Student: How does a binder grip a greasy helical surface bordered by charges without burying those charges unpaired? My target is a helix-turn-helix domain protein from Pseudanabaena sp. PCC 7367, and my binder is a nanobody, both numbered sequentially.

Target: MKYGLLLKPEDCSPLGREILRYLEEHQMSMNSFAKKIGKTQDGVRWMCQKKANPTVSTIEKLAEALDLDSVTLNRIVYRNKLNQLVGKDNLDQMMDIYDGIYAVLRDSIENWPEEERPSESLLFDRAFKAVKSLQLPVAS

Starting nanobody: QVQLVESGGGLVRTGGSLRLSCAASGSDLRYAAFKWYRQAPGLQREWIATIIGSLEIDYASSVEGRFTGSRENEETVYLYLNNLEPEDTAVYYCEVFNFLSRVSYWGQGTQVTVSS

A model of the two together, with the target as the first chain:
């Protein structure tokens, strides 16, 4: 990898754009941010790519590191995953369905003891898997 | 418009088992989640299970391990009630929620009575 190559926001995933915004606001290097979340600089660069598919654990670390609301960050990440799944033209309809599934899952756990409730990131991942398993007709 | 019919209730002894069914008919059910509730006399309705797809099922802690939900197809879900106790006596209700329209429909319920 070339030393000092800068990522442009337009070449990044939505998650990548949030990371770049945070770096600029805090005058922080990508290397320093990578250390903050326990990743390498190359690992952070990969998360900024449009095809990025971070794990639930990584999303949780990112929400804390970026000082973002967990629901907000997860929605950014999973909107991009849905875009990869169904494409731009179908994304708005799929987001409506996805948000409905997420809401059903969240309502289900509200009566659980707090210590047994899954994380927000896990619920978003479950909703994404549900969309995939239902094979909803959004691709033409 | 969606109509729901619950069935499979009845009288069973403590430790017994039942299978409840919820059959939906009407509008596009591809976008539906099914929920099971129960209501004992004089108590508030209690959520017990949510079934989105065959693999996406959540249970209330009070019934987890004893009750099992399943989805046969877009129109039909089951609730298997195992190791029943008198405290499980209630009218069991099914709700369907459409993800796209965000509308819910309810059935009339099926009675489950557990005798000692």
């Amino acid at each position: 990898m070339k030393y000092g190559l800068l990522l442009k926001p337009e070449d990044c995933s939505p998650l990548g754009r949030e990371i770049l915004r945070y770096l600029e606001e805090h005058q922080m290097s990508m290397n320093s941010f990578a250390k903050k979340i326990g990743k390498t600089q190359d690992g952070v660069r990969w998360m900024c790519q449009k095809k990025a598919n971070p794990t639930v654990s990584t999303i949780e670390k990112l929400a804390e590191a970026l000082d973002l609301d967990s629901v907000t960050l997860n929605r950014i990440v999973y909107r991009n995953k849905l875009n990869q799944l169904v494409g731009k033209d179908n994304l708005d309809q799929m987001m409506d369905i996805y948000d409905g599934i997420y809401a059903v899952l969240r309502d289900s756990i509200e009566n659980w003891p707090e210590e047994e409730r899954p994380s927000e990131s896990l619920l978003f991942d479950r909703a994404f898997k549900a969309v995939k398993s239902l094979q909803l007709p959004v691709a033409s | 418009q969606v109509q729901l019919v619950e069935s499979g209730g009845g009288l069973v002894r403590t430790g017994g088992s039942l299978r409840l069914s919820c059959a939906a008919s009407g509008s596009d059910l591809r976008y539906a989640a099914f929920k099971w509730y129960r209501q004992a006399p004089g108590l508030q309705r209690e959520w017990i299970a949510t079934i989105i797809g065959s693999l996406e099922i959540d249970y209330a802690s009070s019934v987890e391990g004893r009750f099992t939900g399943s989805r046969e197809n877009e129109e039909t879900v089951y609730l298997y009630l195992n190791n029943l106790e008198p405290e499980d006596t209630a009218v069991y209700y099914c709700e369907v929620f459409n993800f796209l329209s965000r509308v819910s429909y309810w059935g009339q319920g099926t009675q489950v009575t557990v005798s000692s």

Tutor: Initially, binder Y31, A33, I52, F97, F99 and L100 cover target I97, I101, V104 and L105. Binder T50 hydrogen-bonds to target S108, while binder E56 and D58 pair with target R126. All structures and binding effects here are computed, not measured, and may be mistaken.

Student: What does R30→Y/E56→Q/D58→S/Y59→W do to the nanobody?

Tutor: It is predicted to bind more weakly. Y30 gains a hydrogen bond to target Q135's backbone, but neutralizing both CDR2 acids removes their salt bridges to target R126, a plausible cost.

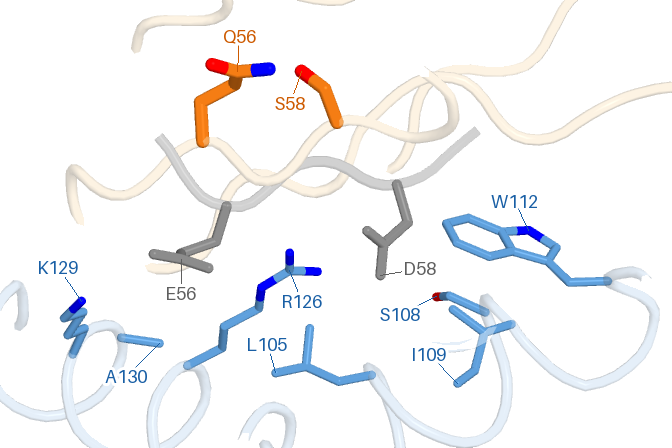
D58→S and E56→Q near target W112 and R126, with old side chains gray, new ones orange and target residues blue. These views use one predicted model apiece and draw its polar contacts as dashes; the description keeps to bonds found in a majority of the models.

Student: And A33→L/K35→D/I52→F/F97→L?

Tutor: Predicted affinity decreases sharply, with no reliable pose. A33, I52 and F97 all meet target V104 in the incumbent, our best design so far, so resizing them together may spoil the fit.

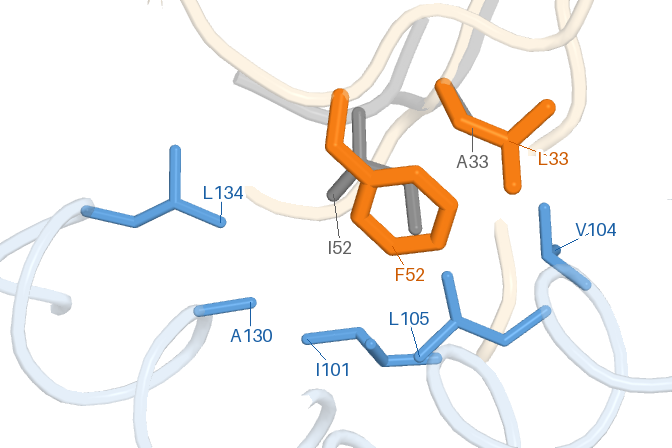
I52→F and A33→L, overlaid on the incumbent's pose near target V104 and L105.

Student: What about R30→N/I57→T/L100→F?

Tutor: The predicted effect is negative. F100 keeps leucine's contact with target I97 and adds target Q93, while binder D58 leaves target S108. These contacts don't clearly explain the decline.

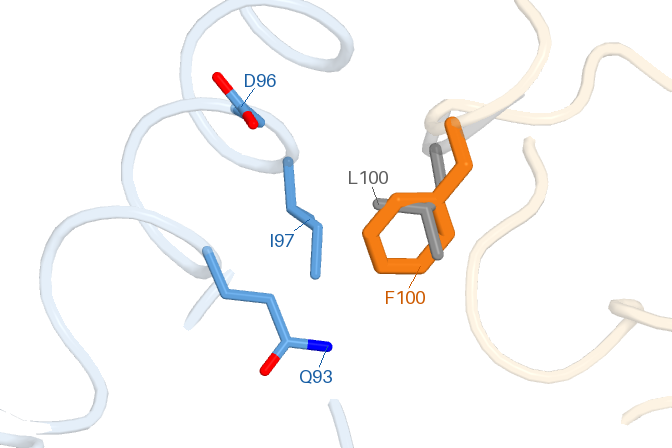
L100→F beside target Q93, D96 and I97.

Student: How does A33→Q/T50→V/Y59→N/F99→V fare?

Tutor: It is predicted to bind far more weakly, and its placement is uncertain. Valine lacks T50's hydroxyl for target S108 and F99's reach across target I97, I101 and V104; either could matter.

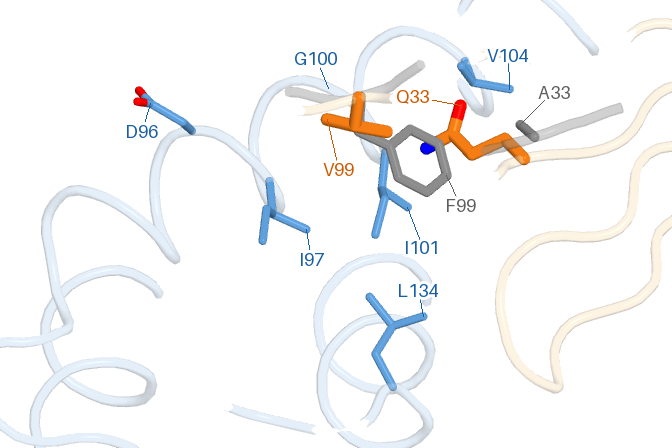
F99→V and A33→Q near target I97, I101 and V104.

Student: And F97→M/F99→L/R102→N, all in CDR3?

Tutor: Predicted affinity decreases steeply, leaving no trustworthy pose. Two rings over the hydrophobic patch disappear, along with the arginine that bonds to target D96's backbone.

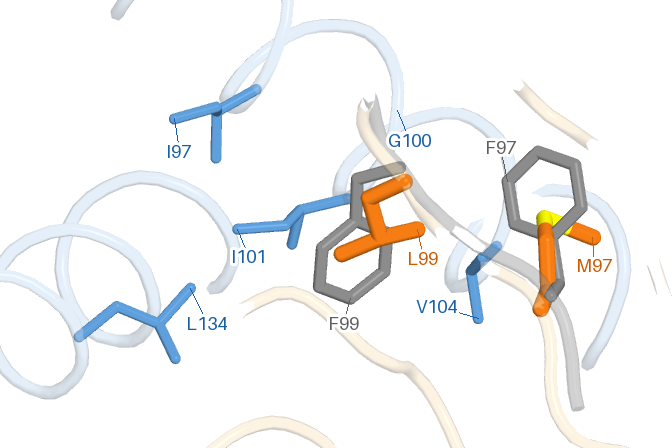
F99→L and F97→M near target I97, I101 and V104.

Student: What happens with T50→M/G53→I/I57→L/F97→P?

Tutor: The predicted effect is strongly negative, without a dependable pose. Methionine cannot reproduce threonine's hydroxyl bond, and proline may distort the backbone where F97 meets target V104.

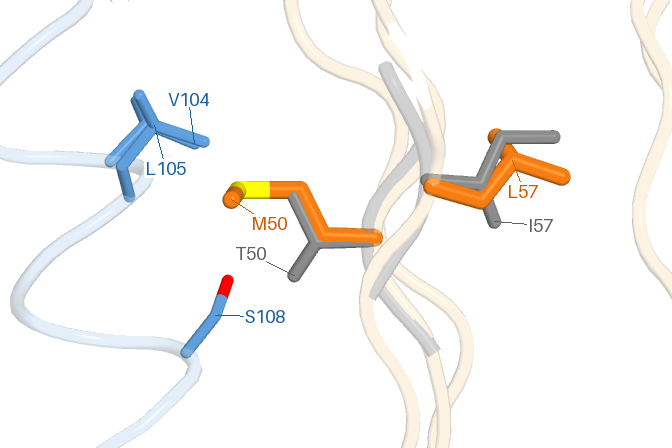
T50→M and I57→L, overlaid on the incumbent's pose near target L105 and S108.

Student: And G53→M/Y59→L/F97→M?

Tutor: This mutant is predicted to bind more weakly. M53 reaches target L134 and M97 retains target V104, but position 59 loses its backbone hydrogen bond to target W112. Added hydrophobic contact apparently doesn't guarantee a gain.

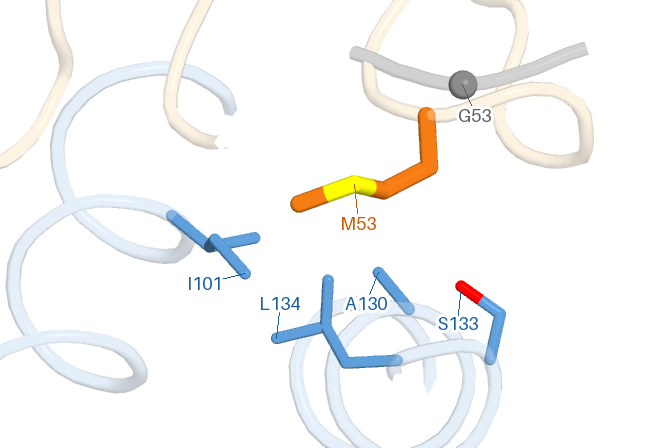
G53→M near target S133 and L134.

Student: What of N98→F/L100→R/V103→E?

Tutor: Predicted affinity increases, making this the incumbent. Position 100 trades contact with target I97 for contact with Q93 and a salt bridge to D96, suiting that polar edge. Binder Y31 also gains a hydrogen bond to target Q135's backbone. F98 and E103 make no lasting target contact, yet could shape CDR3, so credit stays shared.

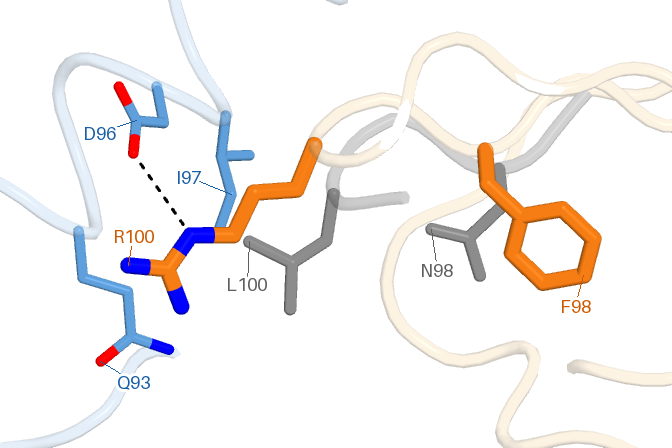
L100→R and N98→F with target Q93, D96 and I97.

Student: From there, Y31→F/Y59→F/R100→L?

Tutor: The predicted effect is negative. F31 still touches target I97 and L134 but has no hydroxyl, and the bond to target Q135 disappears. L100 gives up the salt bridge. Those polar losses may outweigh F59's backbone bond to target W112.

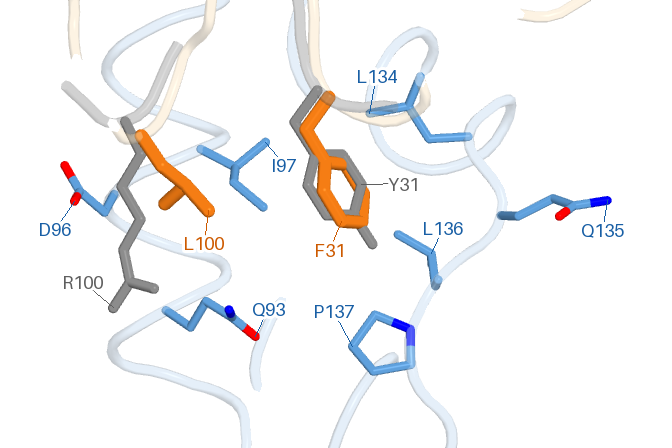
Y31→F and R100→L near target D96, I97 and Q135.

Student: How about I52→V/E56→V/R100→K/R102→Q?

Tutor: It is predicted to bind much more weakly. The pose shifts: V52 leaves target V104 and L105, and the binder loses its T50 bond to target S108 and K35 salt bridge to target D107. K100 stays positive but only grazes target D96.

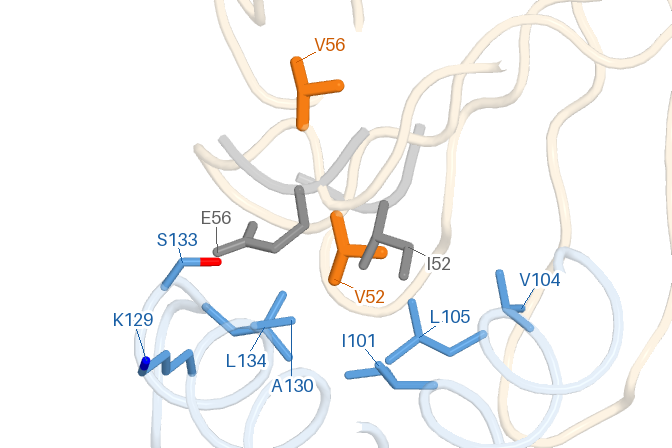
I52→V and E56→V near target V104, L105 and A130.

Student: And Y31→L/F97→Y/F99→I/R102→K?

Tutor: Predicted affinity decreases greatly. Y97 keeps target V104, but L31 loses target L134 and Q135, and I99 loses target I97 and V104. Smaller aliphatic side chains seem unable to span what the rings cover.

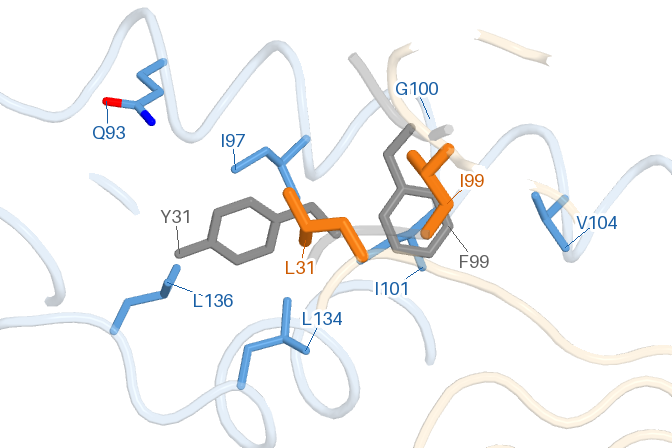
F99→I and Y31→L near target I97, V104 and L134.

Student: What does Y31→L/E56→W/F99→Q give?

Tutor: A strongly negative predicted effect, and no credible pose. Glutamine would put a polar amide against target I97 and I101, while tryptophan might crowd target A130.

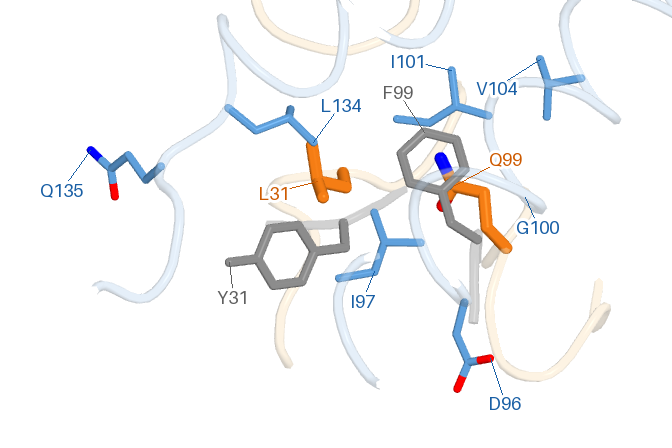
F99→Q and Y31→L, overlaid on the incumbent's pose near target I97, I101 and L134.

Student: And Y31→E/T50→D/R100→I?

Tutor: This mutant is predicted to bind far more weakly, with its position unresolved. The new carboxylates would lie beside hydrophobic surface on an already acidic target helix, and isoleucine cannot pair with target D96.

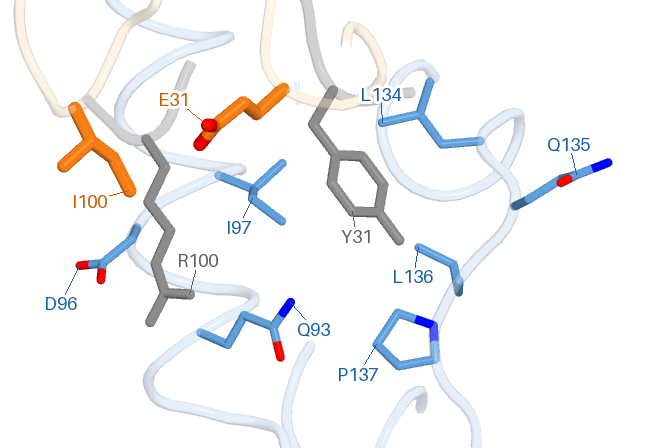
Y31→E and R100→I, overlaid on the incumbent's pose near target D96, I97 and L134.

Student: What about Y31→R/F99→Y/R102→H?

Tutor: Predicted affinity decreases markedly, and no convincing pose emerges. Position 99 stays aromatic, but its hydroxyl may lack a partner among target I97, G100 and I101. Replacing Y31's ring with a charge could equally be responsible.

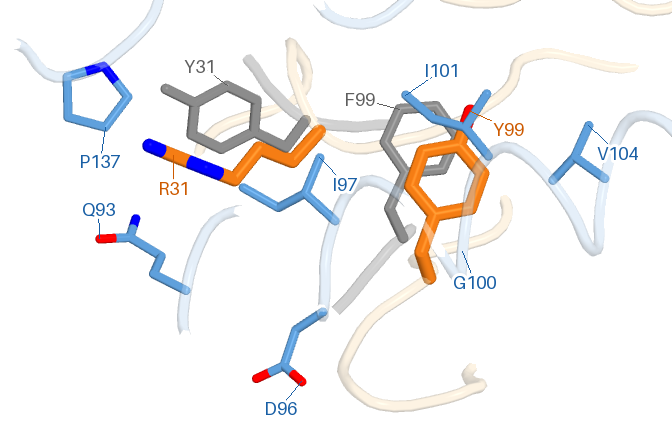
F99→Y and Y31→R, overlaid on the incumbent's pose near target I97, G100 and I101.

Student: How does D28→S/A32→S/G53→T/D58→L do?

Tutor: It is predicted to bind more tightly and becomes the incumbent. L58 exchanges a salt bridge for packing against target L105 and R126, while binder E56 now pairs with that arginine. Leucine plausibly suits this partly greasy spot. T53 brushes target S133 and L134, and binder R30 bonds to target Q135's backbone. Neither serine holds a target contact, and no replacement is isolated.

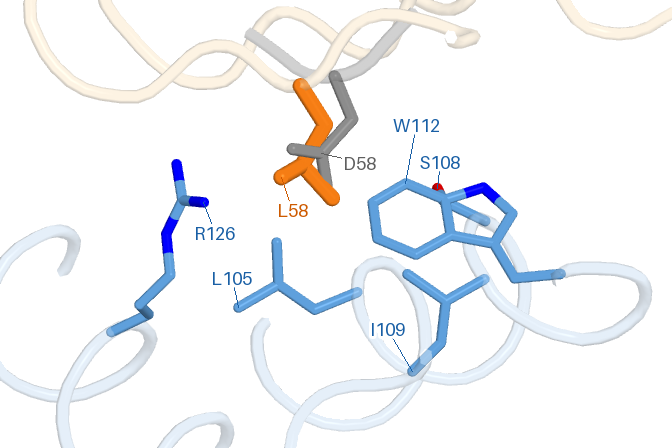
D58→L near target L105, W112 and R126.

Student: And K35→R/T53→G/R100→A?

Tutor: Predicted affinity is essentially unchanged, so the incumbent stays. R35 preserves the salt bridge to target D107, while A100 loses the one to target D96. That pairing appears dispensable here, perhaps offset by new binder contacts from L58 and Y59 to target W112.

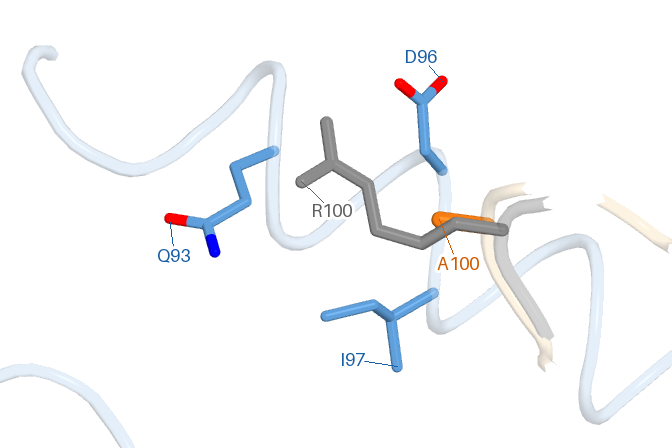
R100→A beside target Q93, D96 and I97.

Student: What happens with R30→F/T50→W/L55→Y/F99→M?

Tutor: The predicted effect is strongly negative. W50 reaches target V104, D107 and S108, but binder A33 and I52 lose contacts, suggesting that its bulk displaces neighbors. F30 loses the bond to target Q135, and M99 leaves target G100.

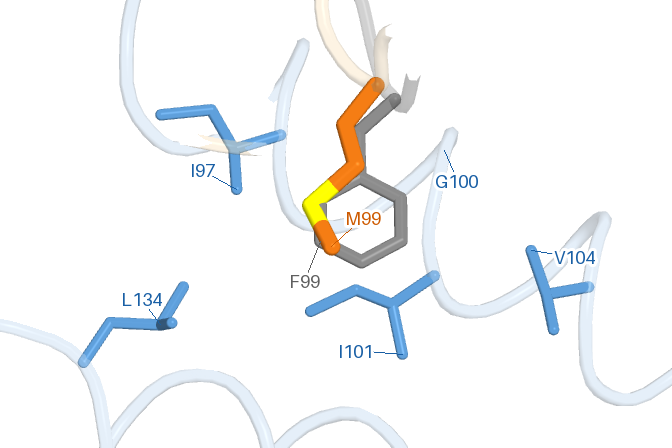
F99→M near target I97, G100 and I101.

Student: And E56→Y/L58→F/F99→L?

Tutor: It is predicted to bind more weakly. F58 keeps leucine's partners, but Y56 trades the salt bridge with target R126 for contact with target K129, and L99 no longer reaches target I97. Either loss could contribute.

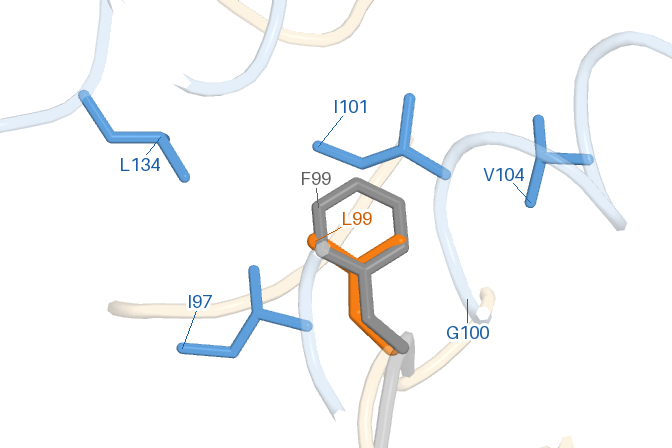
F99→L near target I97, G100 and I101.

Student: Which design is best overall?

Tutor: The one combining N98→F/L100→R/V103→E with D28→S/A32→S/G53→T/D58→L. It is predicted to bind much more tightly than the start, though its modelled interface is only moderately certain.

Final nanobody: QVQLVESGGGLVRTGGSLRLSCAASGSSLRYSAFKWYRQAPGLQREWIATIITSLEILYASSVEGRFTGSRENEETVYLYLNNLEPEDTAVYYCEVFFFRSRESYWGQGTQVTVSS

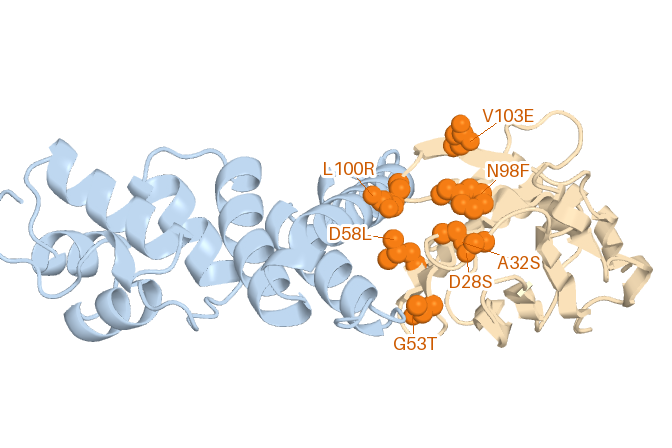
The final complex, with the target pale blue, the binder pale orange and side chains differing from the start as orange spheres.

Student: So what does this target want?

Tutor: The predictions favor a closely fitted hydrophobic center: binder F97 and F99 over target I97, G100, I101 and V104, with small A33 against target V104, and I52 and L58 against target L105. Binder Y31 offers both a ring for target I97 and L134 and a hydroxyl for target Q135's backbone, while compact T50 bonds to target S108.

Around that center they favor complementary charges: an acid at binder 56 for target R126, a base at 35 for target D107 and, less stringently, arginine at 100 for target D96. They argue against replacing Y31 or F99, enlarging T50, or adding charge against the hydrophobic patch. Since every mutant changes several residues, these preferences remain inferences.